Interviewer: The target is exosome complex component csl4 from Schizosaccharomyces pombe: MNLVLPGQVVARGAPNGEGTVKRGDYIISTRTGIFDPEKNSVTYPRKVEETAVLPNVGSIVLARVSRINARQATVNISVVDDVCTKDEFQGVIHVQDIRATEKNKVKVQNSFRPGDIVRALVISLGDGSSYFLTTARNDLGVIFAQSSETGEQMFPVDYQHMQTKSGYTEMRKCAKPILDE

The starting minibinder is: SSVAGQAENIYEEAKAVLEEIESAGKVTDEQKEQAQDLKNELKGLKKGIKEQAEPTIQDHYLMQAIKAMLLIVKAELEKLIREIEANQ

Predicted structure:
């Protein structure tokens, strides 16, 4: 299986197909994907990825917060281990699973807000309606949020605070960035 | 591969699904509006992808956020094309 990159020459002397361009006698890929020499095309196999993945214990998921209350945040899971799922799955982050330390001081409304994108770990397949998730690890928590006051995107300033460019600060349980070494 | 490289790959995957949506024959006006909104979001996320030799911690956080948003946008595009295909 040969993955090709944008700008890579994939064929000569034939009409180009989807995902390629003809420059002189060369057929050049315009995208990342799998080359099909019968069609001179470069495509990515969308449908295989759509059907392959369900959340499981130990999976890292991306989810959007749909609602919160004093005891938990409810989220919609659409990505499992960096693979988009076919269906959305419901998840719950209980207040005791938000942080590893100082659990009695954690408040859900200071950790998550509806619309936030959260990276979380599946700890249980749950009760049949919802997967149980945790953010009680430094690399788990909110990755993307918008201010409830201004609608502006917020950036983390520490592990518990996010700030807009205009200076508004809101509390979130922030995910520490993963550094590749 | 770097987080920026991973984001580039996800962008190309999402773009491929968007192109499939734009080629579809029978789409509702609502589906066209949704596709246009996702297209605009995808274009904005593409411009945010930056390759850096010595990234700061904020650069890593921003790129992880862009990668996450690209995955969410891709998932929404894949859902949209499935809805369109189910009505064909």
């Amino acid at each position: 299986m040969n993955l090709v990159l944008p700008g890579q020459v994939v064929a000569r002397g034939a009409p180009n197909g989807e995902g390629t361009v003809k420059r002189g006698d060369y057929i050049i890929s315009t995208r990342t994907g799998i080359f099909d020499p019968e069609k001179n095309s470069v495509t990515y196999p969308r449908k295989v990825e759509e059907t392959a993945v369900l959340p499981n214990v130990g999976s890292i998921v991306l989810a959007r917060v749909s609602r919160i209350n004093a005891r938990q945040a409810t989220v919609n899971i659409s990505v499992v281990d960096d693979v988009c799922t076919k269906d959305e799955f419901q998840g719950v982050i209980h207040v005791q699973d938000i942080r590893a330390t100082e659990k009695n001081k954690v408040k859900v409304q200071n950790s998550f807000r509806p619309g936030d994108i959260v990276r979380a770990l599946v700890i249980s397949l749950g009760d049949g309606s919802s997967y149980f998730l945790t953010t009680a690890r430094n690399d788990l928590g909110v990755i993307f949020a918008q201010s409830s006051e201004t609608g502006e995107q917020m950036f983390p300033v520490d592990y518990q605070h996010m700030q807009t460019k205009s200076g508004y600060t809101e509390m979130r349980k922030c995910a520490k960035p993963i550094l590749d070494e | 591969s770097s987080v920026a490289g991973q984001a580039e790959n996800i962008y190309e995957e999402a773009k491929a699904v968007l192109e499939e949506i734009e080629s579809a024959g029978k789409v509702t006006d609502e589906q066209k509006e949704q596709a246009q909104d996702l297209k605009n979001e995808l274009k904005g996320l593409k411009k945010g992808i930056k390759e850096q030799a010595e990234p700061t911690i904020q650069d890593h956080y921003l790129m992880q956020a862009i990668k996450a948003m690209l995955l969410i946008v891709k998932a929404e595009l894949e859902k949209l094309i499935r809805e369109i295909e189910a009505n064909q």

Nothing here comes from an assay; every structure and effect on binding is a model's prediction.

The first binder mutant is V3A+A16Y+V17Y+A65M. A16 has no steady partner, while V3, V17 and A65 graze target D180, R46 and I143, respectively. What is your verdict?

Designer: Unfavourable; predicted binding goes down, so the start remains our reference. M65 lies against target I143, F144 and Q153, and Y16 against R31, but salt bridges to target R46 and D82 disappear. The added bulk may disturb how the binder sits.

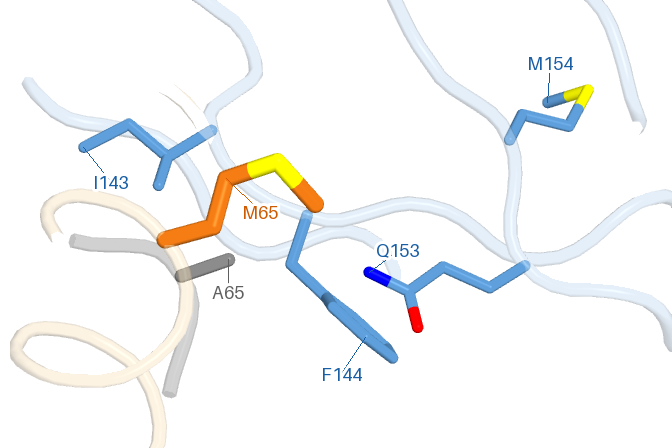
A65M beside target I143, F144, Q153 and M154, with the old side chain gray, the new one orange and target residues blue. Each close-up shows one of several predicted models, with close polar atoms joined by dashes; the discussion ignores those that don't recur across predictions.

Interviewer: Binder E20 and K67 form salt bridges with target R46 and D82, and E78 brushes target R46 and C84. Does E20D+K67S+E78A tighten or loosen binding?

Designer: Seemingly neither, in the prediction. D20 keeps its bridge, though near the like charge of target E18, A78 meets target E50, and S67 has no steady partner. The bridge from position 67 looks dispensable here. The reference stays.

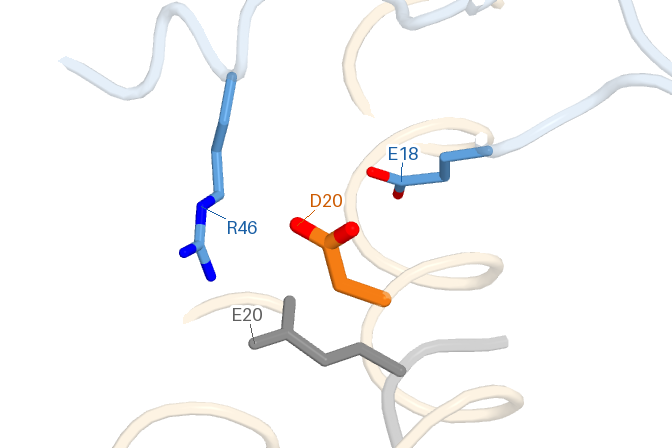
E20D with target E18 and R46.

Interviewer: In S1K+H60F+A75E, the original S1 skims target D180, while H60 and A75 rest on target L179 and C84. Is binding increased, decreased or unchanged?

Designer: Greatly decreased, the model predicts, with no reliable placement of the binder. A charged glutamate may fit poorly where alanine meets the target, but the changes cannot be separated.

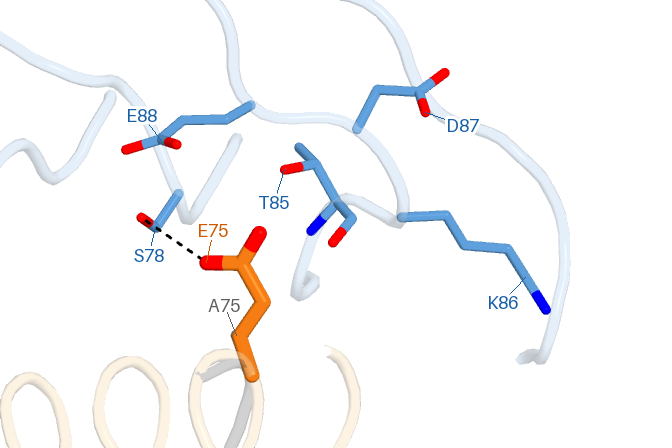
A75E near target S78, T85, K86 and E88, with the old binder overlaid on the new pose.

Interviewer: Binder L71 nestles against target L62, V79 and D82, E78 grazes target R46 and C84, and R82 hydrogen-bonds to the backbone of target K86. How do you judge L71Y+E78K+R82K?

Designer: Very unfavourable; computed binding falls steeply. There is no trustworthy pose to read contacts from, though tyrosine may be too large for the mostly hydrophobic patch that leucine covers.

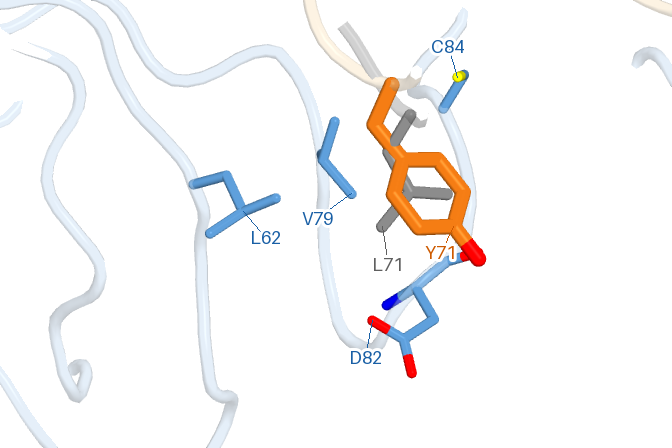
L71Y with target L62, V79, D82 and C84.

Interviewer: Binder N9 lightly touches target T32, Q34 has no regular partner, and E78 again skims target R46 and C84. Is binding tighter or looser with N9D+Q34K+E78K?

Designer: Looser, by the look of the prediction. K78 forms a salt bridge with target E50, but the binder shifts, and its E20, I81 and E85 all lose target R46. The charge reversal may favour a poorer position.

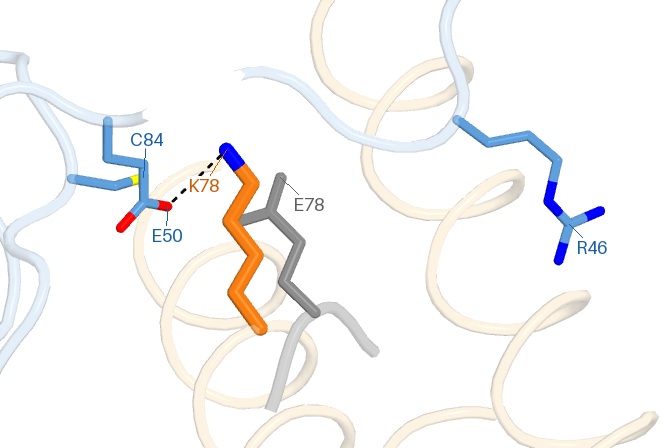
E78K with target R46, E50 and C84.

Interviewer: Classify E19Y+E76R+R82L. Beforehand, E19 brushes target R31, E76 pairs with target R64, and R82 holds the backbone of target K86.

Designer: Essentially unchanged, as modelled, so the reference stands. In a shifted pose, Y19 covers target L3, L5 and T32, and L82 meets target V48. That packing may offset the cost of placing R76 beside the positive target R64.

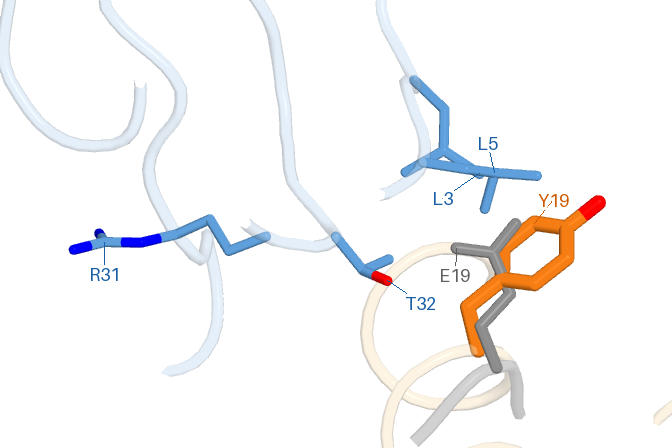
E19Y with target L3, L5, R31 and T32.

Interviewer: Binder L62 leans on target F155, Q64 hydrogen-bonds to the backbone of target I178, A65 grazes target I143, and K67 pairs with target D82. What is the verdict on L62I+Q64M+A65G+K67R?

Designer: Strongly favourable; predicted binding goes up a long way, and this becomes the reference. I62 keeps target F155 and adds packing and a backbone hydrogen bond to Q153. M64 rests on target P177, R67 keeps the bridge, and binder L45 reaches target F144. Glycine, lacking a side chain, may let the third helix settle closer, although no change can be credited alone.

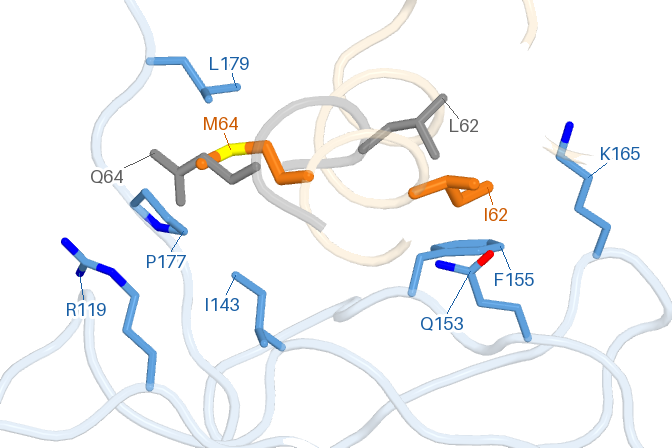
Q64M and L62I with target I143, Q153, F155, P177 and L179.

Interviewer: Now H60 and M64 lie on target L179 and P177, and G65 just reaches target I143, F144 and Q153. Does H60Y+M64Q+G65L tighten or loosen binding?

Designer: It loosens considerably, by the model's account. L65 presses on target I143 and P156, the pose moves, Q64 has no steady contact, and binder L45 and Q58 leave target F144 and F155. Leucine may act as a wedge under the helix.

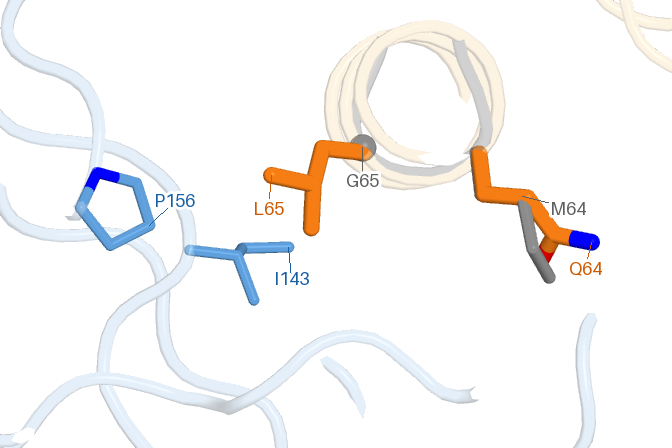
G65L and M64Q near target I143 and P156, with the old binder overlaid on the new pose.

Interviewer: Binder Y61 sits against target P156, K176, P177 and L179, and M64 against P177. E41 and R67 bridge to target R64 and D82. How would you classify E41Y+Y61V+M64F+R67D?

Designer: Predicted binding is sharply decreased, and no dependable pose emerges. Plausibly valine cannot cover the prolines as a ring does, and aspartate repels target D82.

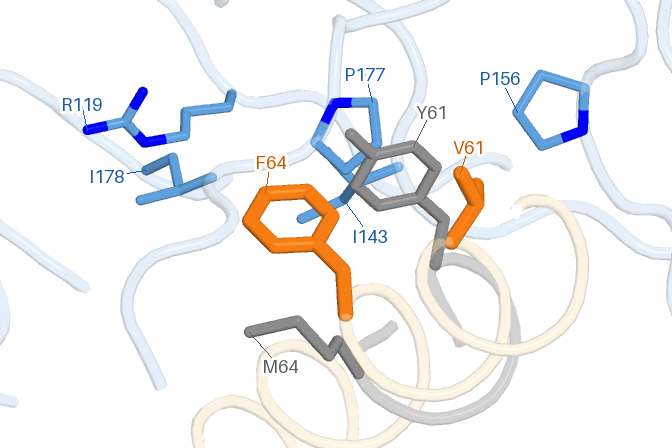
Y61V and M64F near target I143, P156, P177 and I178, with the old binder overlaid on the new pose.

Interviewer: Binder I62 contacts target Q153 and F155, K79 pairs with target E88, and R82 holds target K86. Your verdict on I62V+K79E+R82W?

Designer: Very unfavourable; expected binding drops a lot. V62 keeps the backbone hydrogen bond but stops packing against target Q153, and W82 moves to target L3, T32 and Y44. E79 faces the like charge of target E88, which probably contributes.

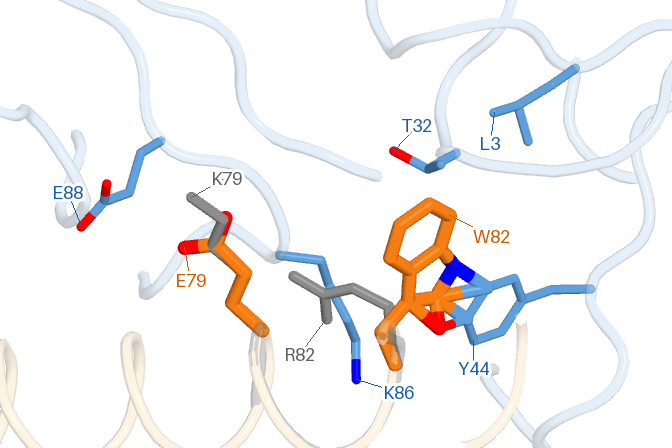
R82W and K79E near target L3, T32, Y44, K86 and E88, with the old binder overlaid on the new pose.

Interviewer: Binder D59 bridges to target K165, while H60 and M64 touch target L179 and P177. Tighter or looser with D59G+H60Y+M64Q?

Designer: Apparently neither, as computed, and the reference is kept. G59 loses the bridge, Y60 lies on target P177 and L179, and Q64 makes only glancing contact. Since H60Y+M64Q is tolerated here, G65L is the likely cause of the earlier drop.

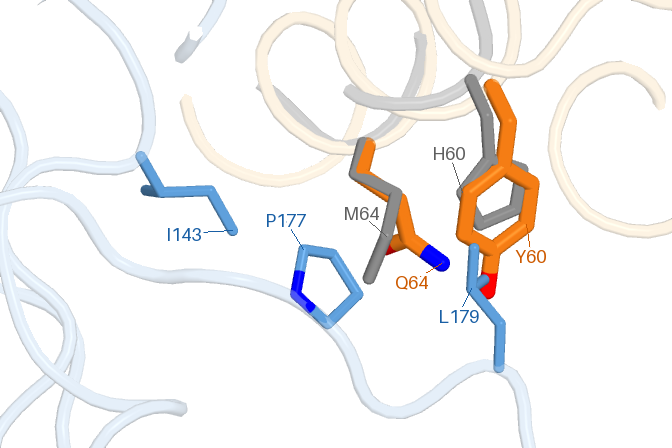
H60Y and M64Q near target I143, P177 and L179, with the old binder overlaid on the new pose.

Interviewer: Classify Y61I+M69L+L71K. Y61 covers the target's P156 and P177 patch, M69 its I117 and F144, and L71 its L62, V79 and D82.

Designer: Decreased, in the prediction. I61 and L69 keep most of the old partners, while K71 trades leucine's packing for a salt bridge with target D82. A charge pair seems a poor substitute for hydrophobic contact, though losing the ring at 61 may also matter.

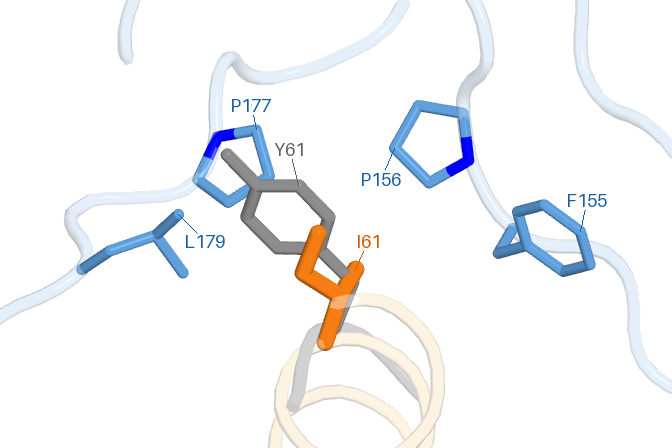
Y61I near target F155, P156, P177 and L179, with the old binder overlaid on the new pose.

Interviewer: Binder E76 pairs with target R64 close to target E88, K79 pairs with that E88, and I81 has no steady contact. How do you judge E76D+K79R+I81L?

Designer: Favourable; modelled binding goes up, and all three changes enter the reference. D76 and R79 keep their bridges, R79 also lies along target K86 and D87, and L81 stays unengaged. Arginine's broader charged group may suit this loop, though its share is not isolated.

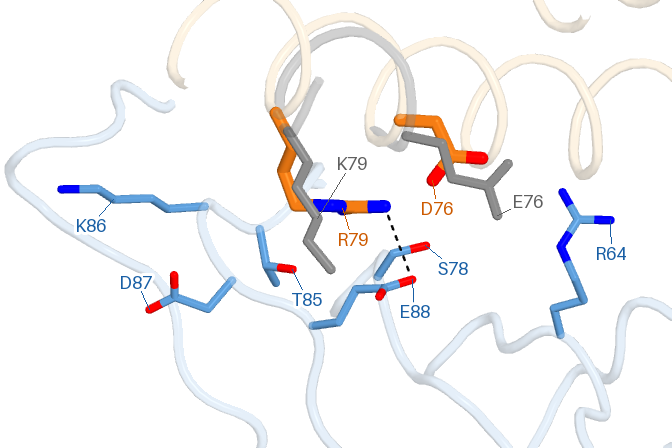
K79R and E76D with target R64, K86, D87 and E88.

Interviewer: Does G65Y+L71I+E78F+R82D tighten or loosen binding? G65 and E78 skim the target around F144 and C84, L71 covers its L62 and V79, and R82 holds its K86.

Designer: Much loosened, going by the prediction, with no credible pose. A tyrosine at 65 would plausibly crowd the target, consistent with the methionine and leucine mutants, but the other changes could contribute.

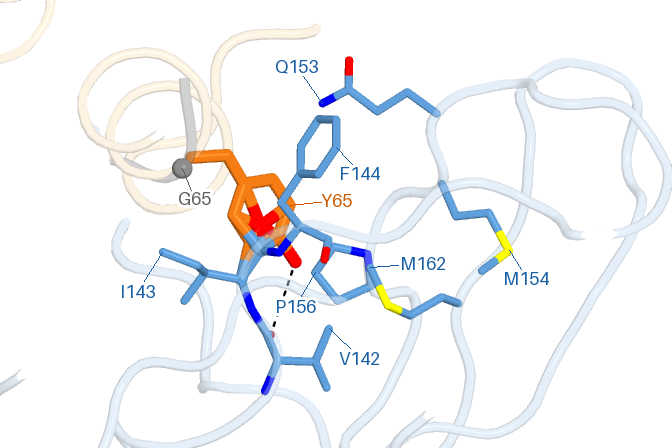
G65Y near target I143, F144, Q153 and P156, with the old binder overlaid on the new pose.

Interviewer: Binder E13 has no regular partner, I62 touches target F155 and hydrogen-bonds through its backbone to Q153, and R82 holds target K86. Where does E13Y+I62N+R82D fall?

Designer: Under decreased, as modelled. Y13 meets target L3, Y44 and P45, and the binder's new D82 bridges to target R46 and K86. But the pose shifts, N62 loses the hydrogen bond, and binder Y61 leaves target P156. The peripheral gains seem to cost central contacts.

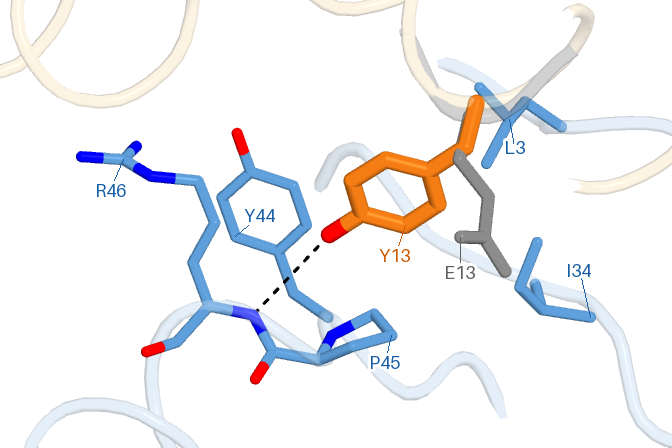
E13Y near target L3, Y44, P45 and R46, with the old binder overlaid on the new pose.

Interviewer: In this reference, Q52 and D59 lack steady partners, and I57 rests on target L179. What verdict does Q52N+I57E+D59N get?

Designer: Mildly favourable; predicted binding edges up, making this the reference. Both asparagines hydrogen-bond to target K165, E57 still touches target L179, and binder Y61 gains a hydrogen bond to the backbone of target P177. These polar contacts may explain the small gain.

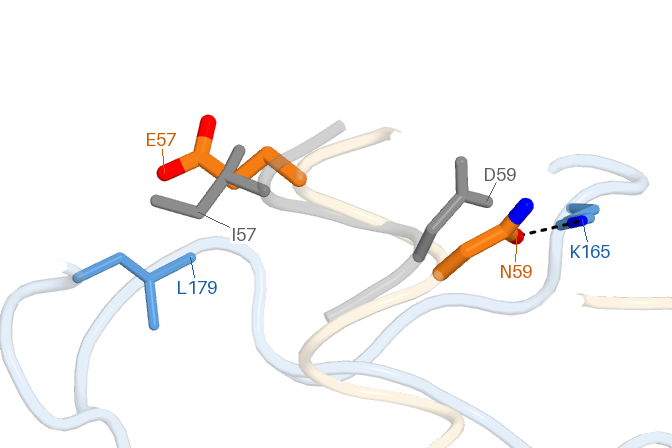
I57E and D59N with target K165 and L179.

Interviewer: Binder H60 and R82 contact target L179 and K86, G65 grazes the target around F144, and L81 has no steady partner. Is H60Y+G65P+L81I+R82K tighter or looser?

Designer: Far looser, by the look of the model. P65 meets target F144 and K82 pairs with target D87, but the binder shifts, and its L45, N52, E57 and Y60 are left without their former partners. Proline may both distort the helix and crowd the interface.

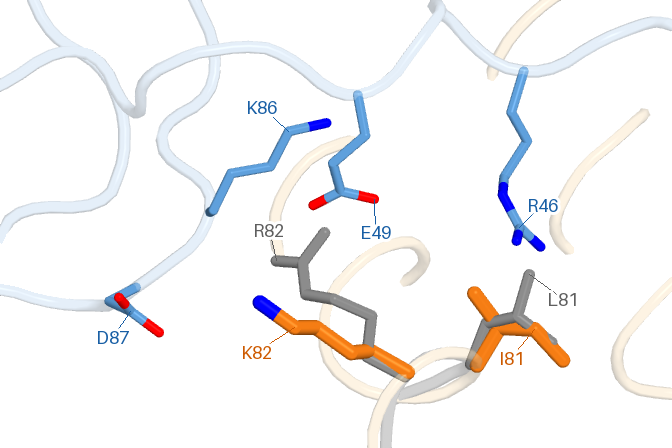
R82K and L81I near target R46, E49, K86 and D87, with the old binder overlaid on the new pose.

Interviewer: Classify Y61L+M69W+R82Q. Y61 covers target P156, K176, P177 and L179, M69 lies on target I117 and F144, and R82 holds target K86.

Designer: Greatly decreased, as computed. L61 touches only target F155 and P177, without tyrosine's hydrogen bond, and Q82 hardly reaches target K86. W69 adds target Q146, yet binder L45 loses target F144. The missing tyrosine and the tryptophan's bulk are both plausible causes.

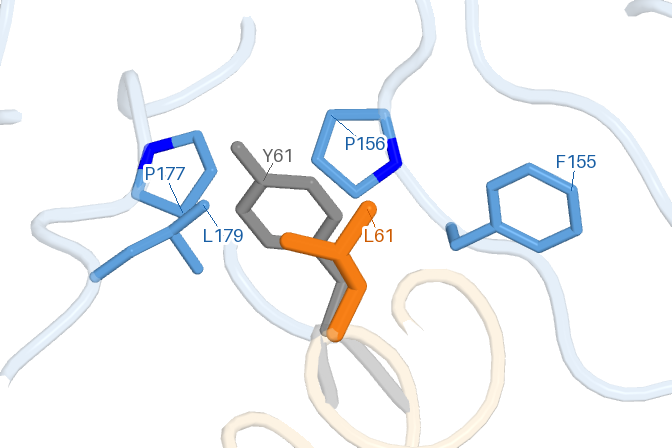
Y61L near target F155, P156, P177 and L179, with the old binder overlaid on the new pose.

Interviewer: Binder E57 touches target L179, L71 sits on target L62, V79 and D82, and E78 brushes target C84. Your verdict on E57W+L71N+E78V?

Designer: Very unfavourable; predicted binding falls a long way. W57 moves to target F155, V78 meets target V48 and E49, and N71 leaves leucine's patch for target C84. A small polar side chain probably covers that hydrophobic surface poorly.

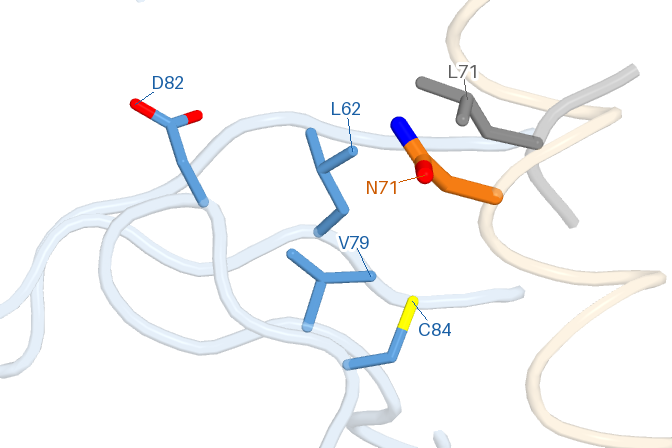
L71N with target L62, V79, D82 and C84.

Interviewer: Which design is best overall?

Designer: The one combining L62I+Q64M+A65G+K67R, E76D+K79R+I81L and Q52N+I57E+D59N. It is predicted to bind far better than the start, with a confidently modelled interface. Its sequence is: SSVAGQAENIYEEAKAVLEEIESAGKVTDEQKEQAQDLKNELKGLKKGIKENAEPTEQNHYIMMGIRAMLLIVKADLERLLREIEANQ

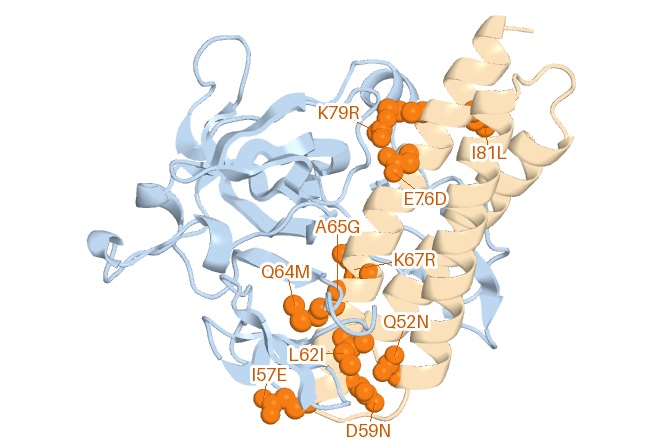
The final complex, with the target pale blue, the binder pale orange and side chains that differ from the start as orange spheres.

Interviewer: What does this target want from a binder?

Designer: The predictions favour an interface carried by the third helix, although grouped changes make each preference an inference. Its centre is largely hydrophobic: tyrosine at 61 over target P156 and P177, isoleucine at 62 on target F155, methionine at 69 on target I117 and F144, and leucine at 71 on target L62 and V79. Among these, position 65 does best with glycine.

Around that centre, they favour polar partners: arginines at 67 and 79 for target D82 and E88, aspartate at 76 for target R64, and, more modestly, asparagines at 52 and 59 for target K165. Positions 60, 64, 67, 76 and 82 tolerate some substitution.

They argue against bulk or proline at 65, aliphatic replacements at 61, replacing leucine at 71, and acidic side chains at 67, 75 or 79. Extra contacts at the rim do not appear to repay disturbing the centre.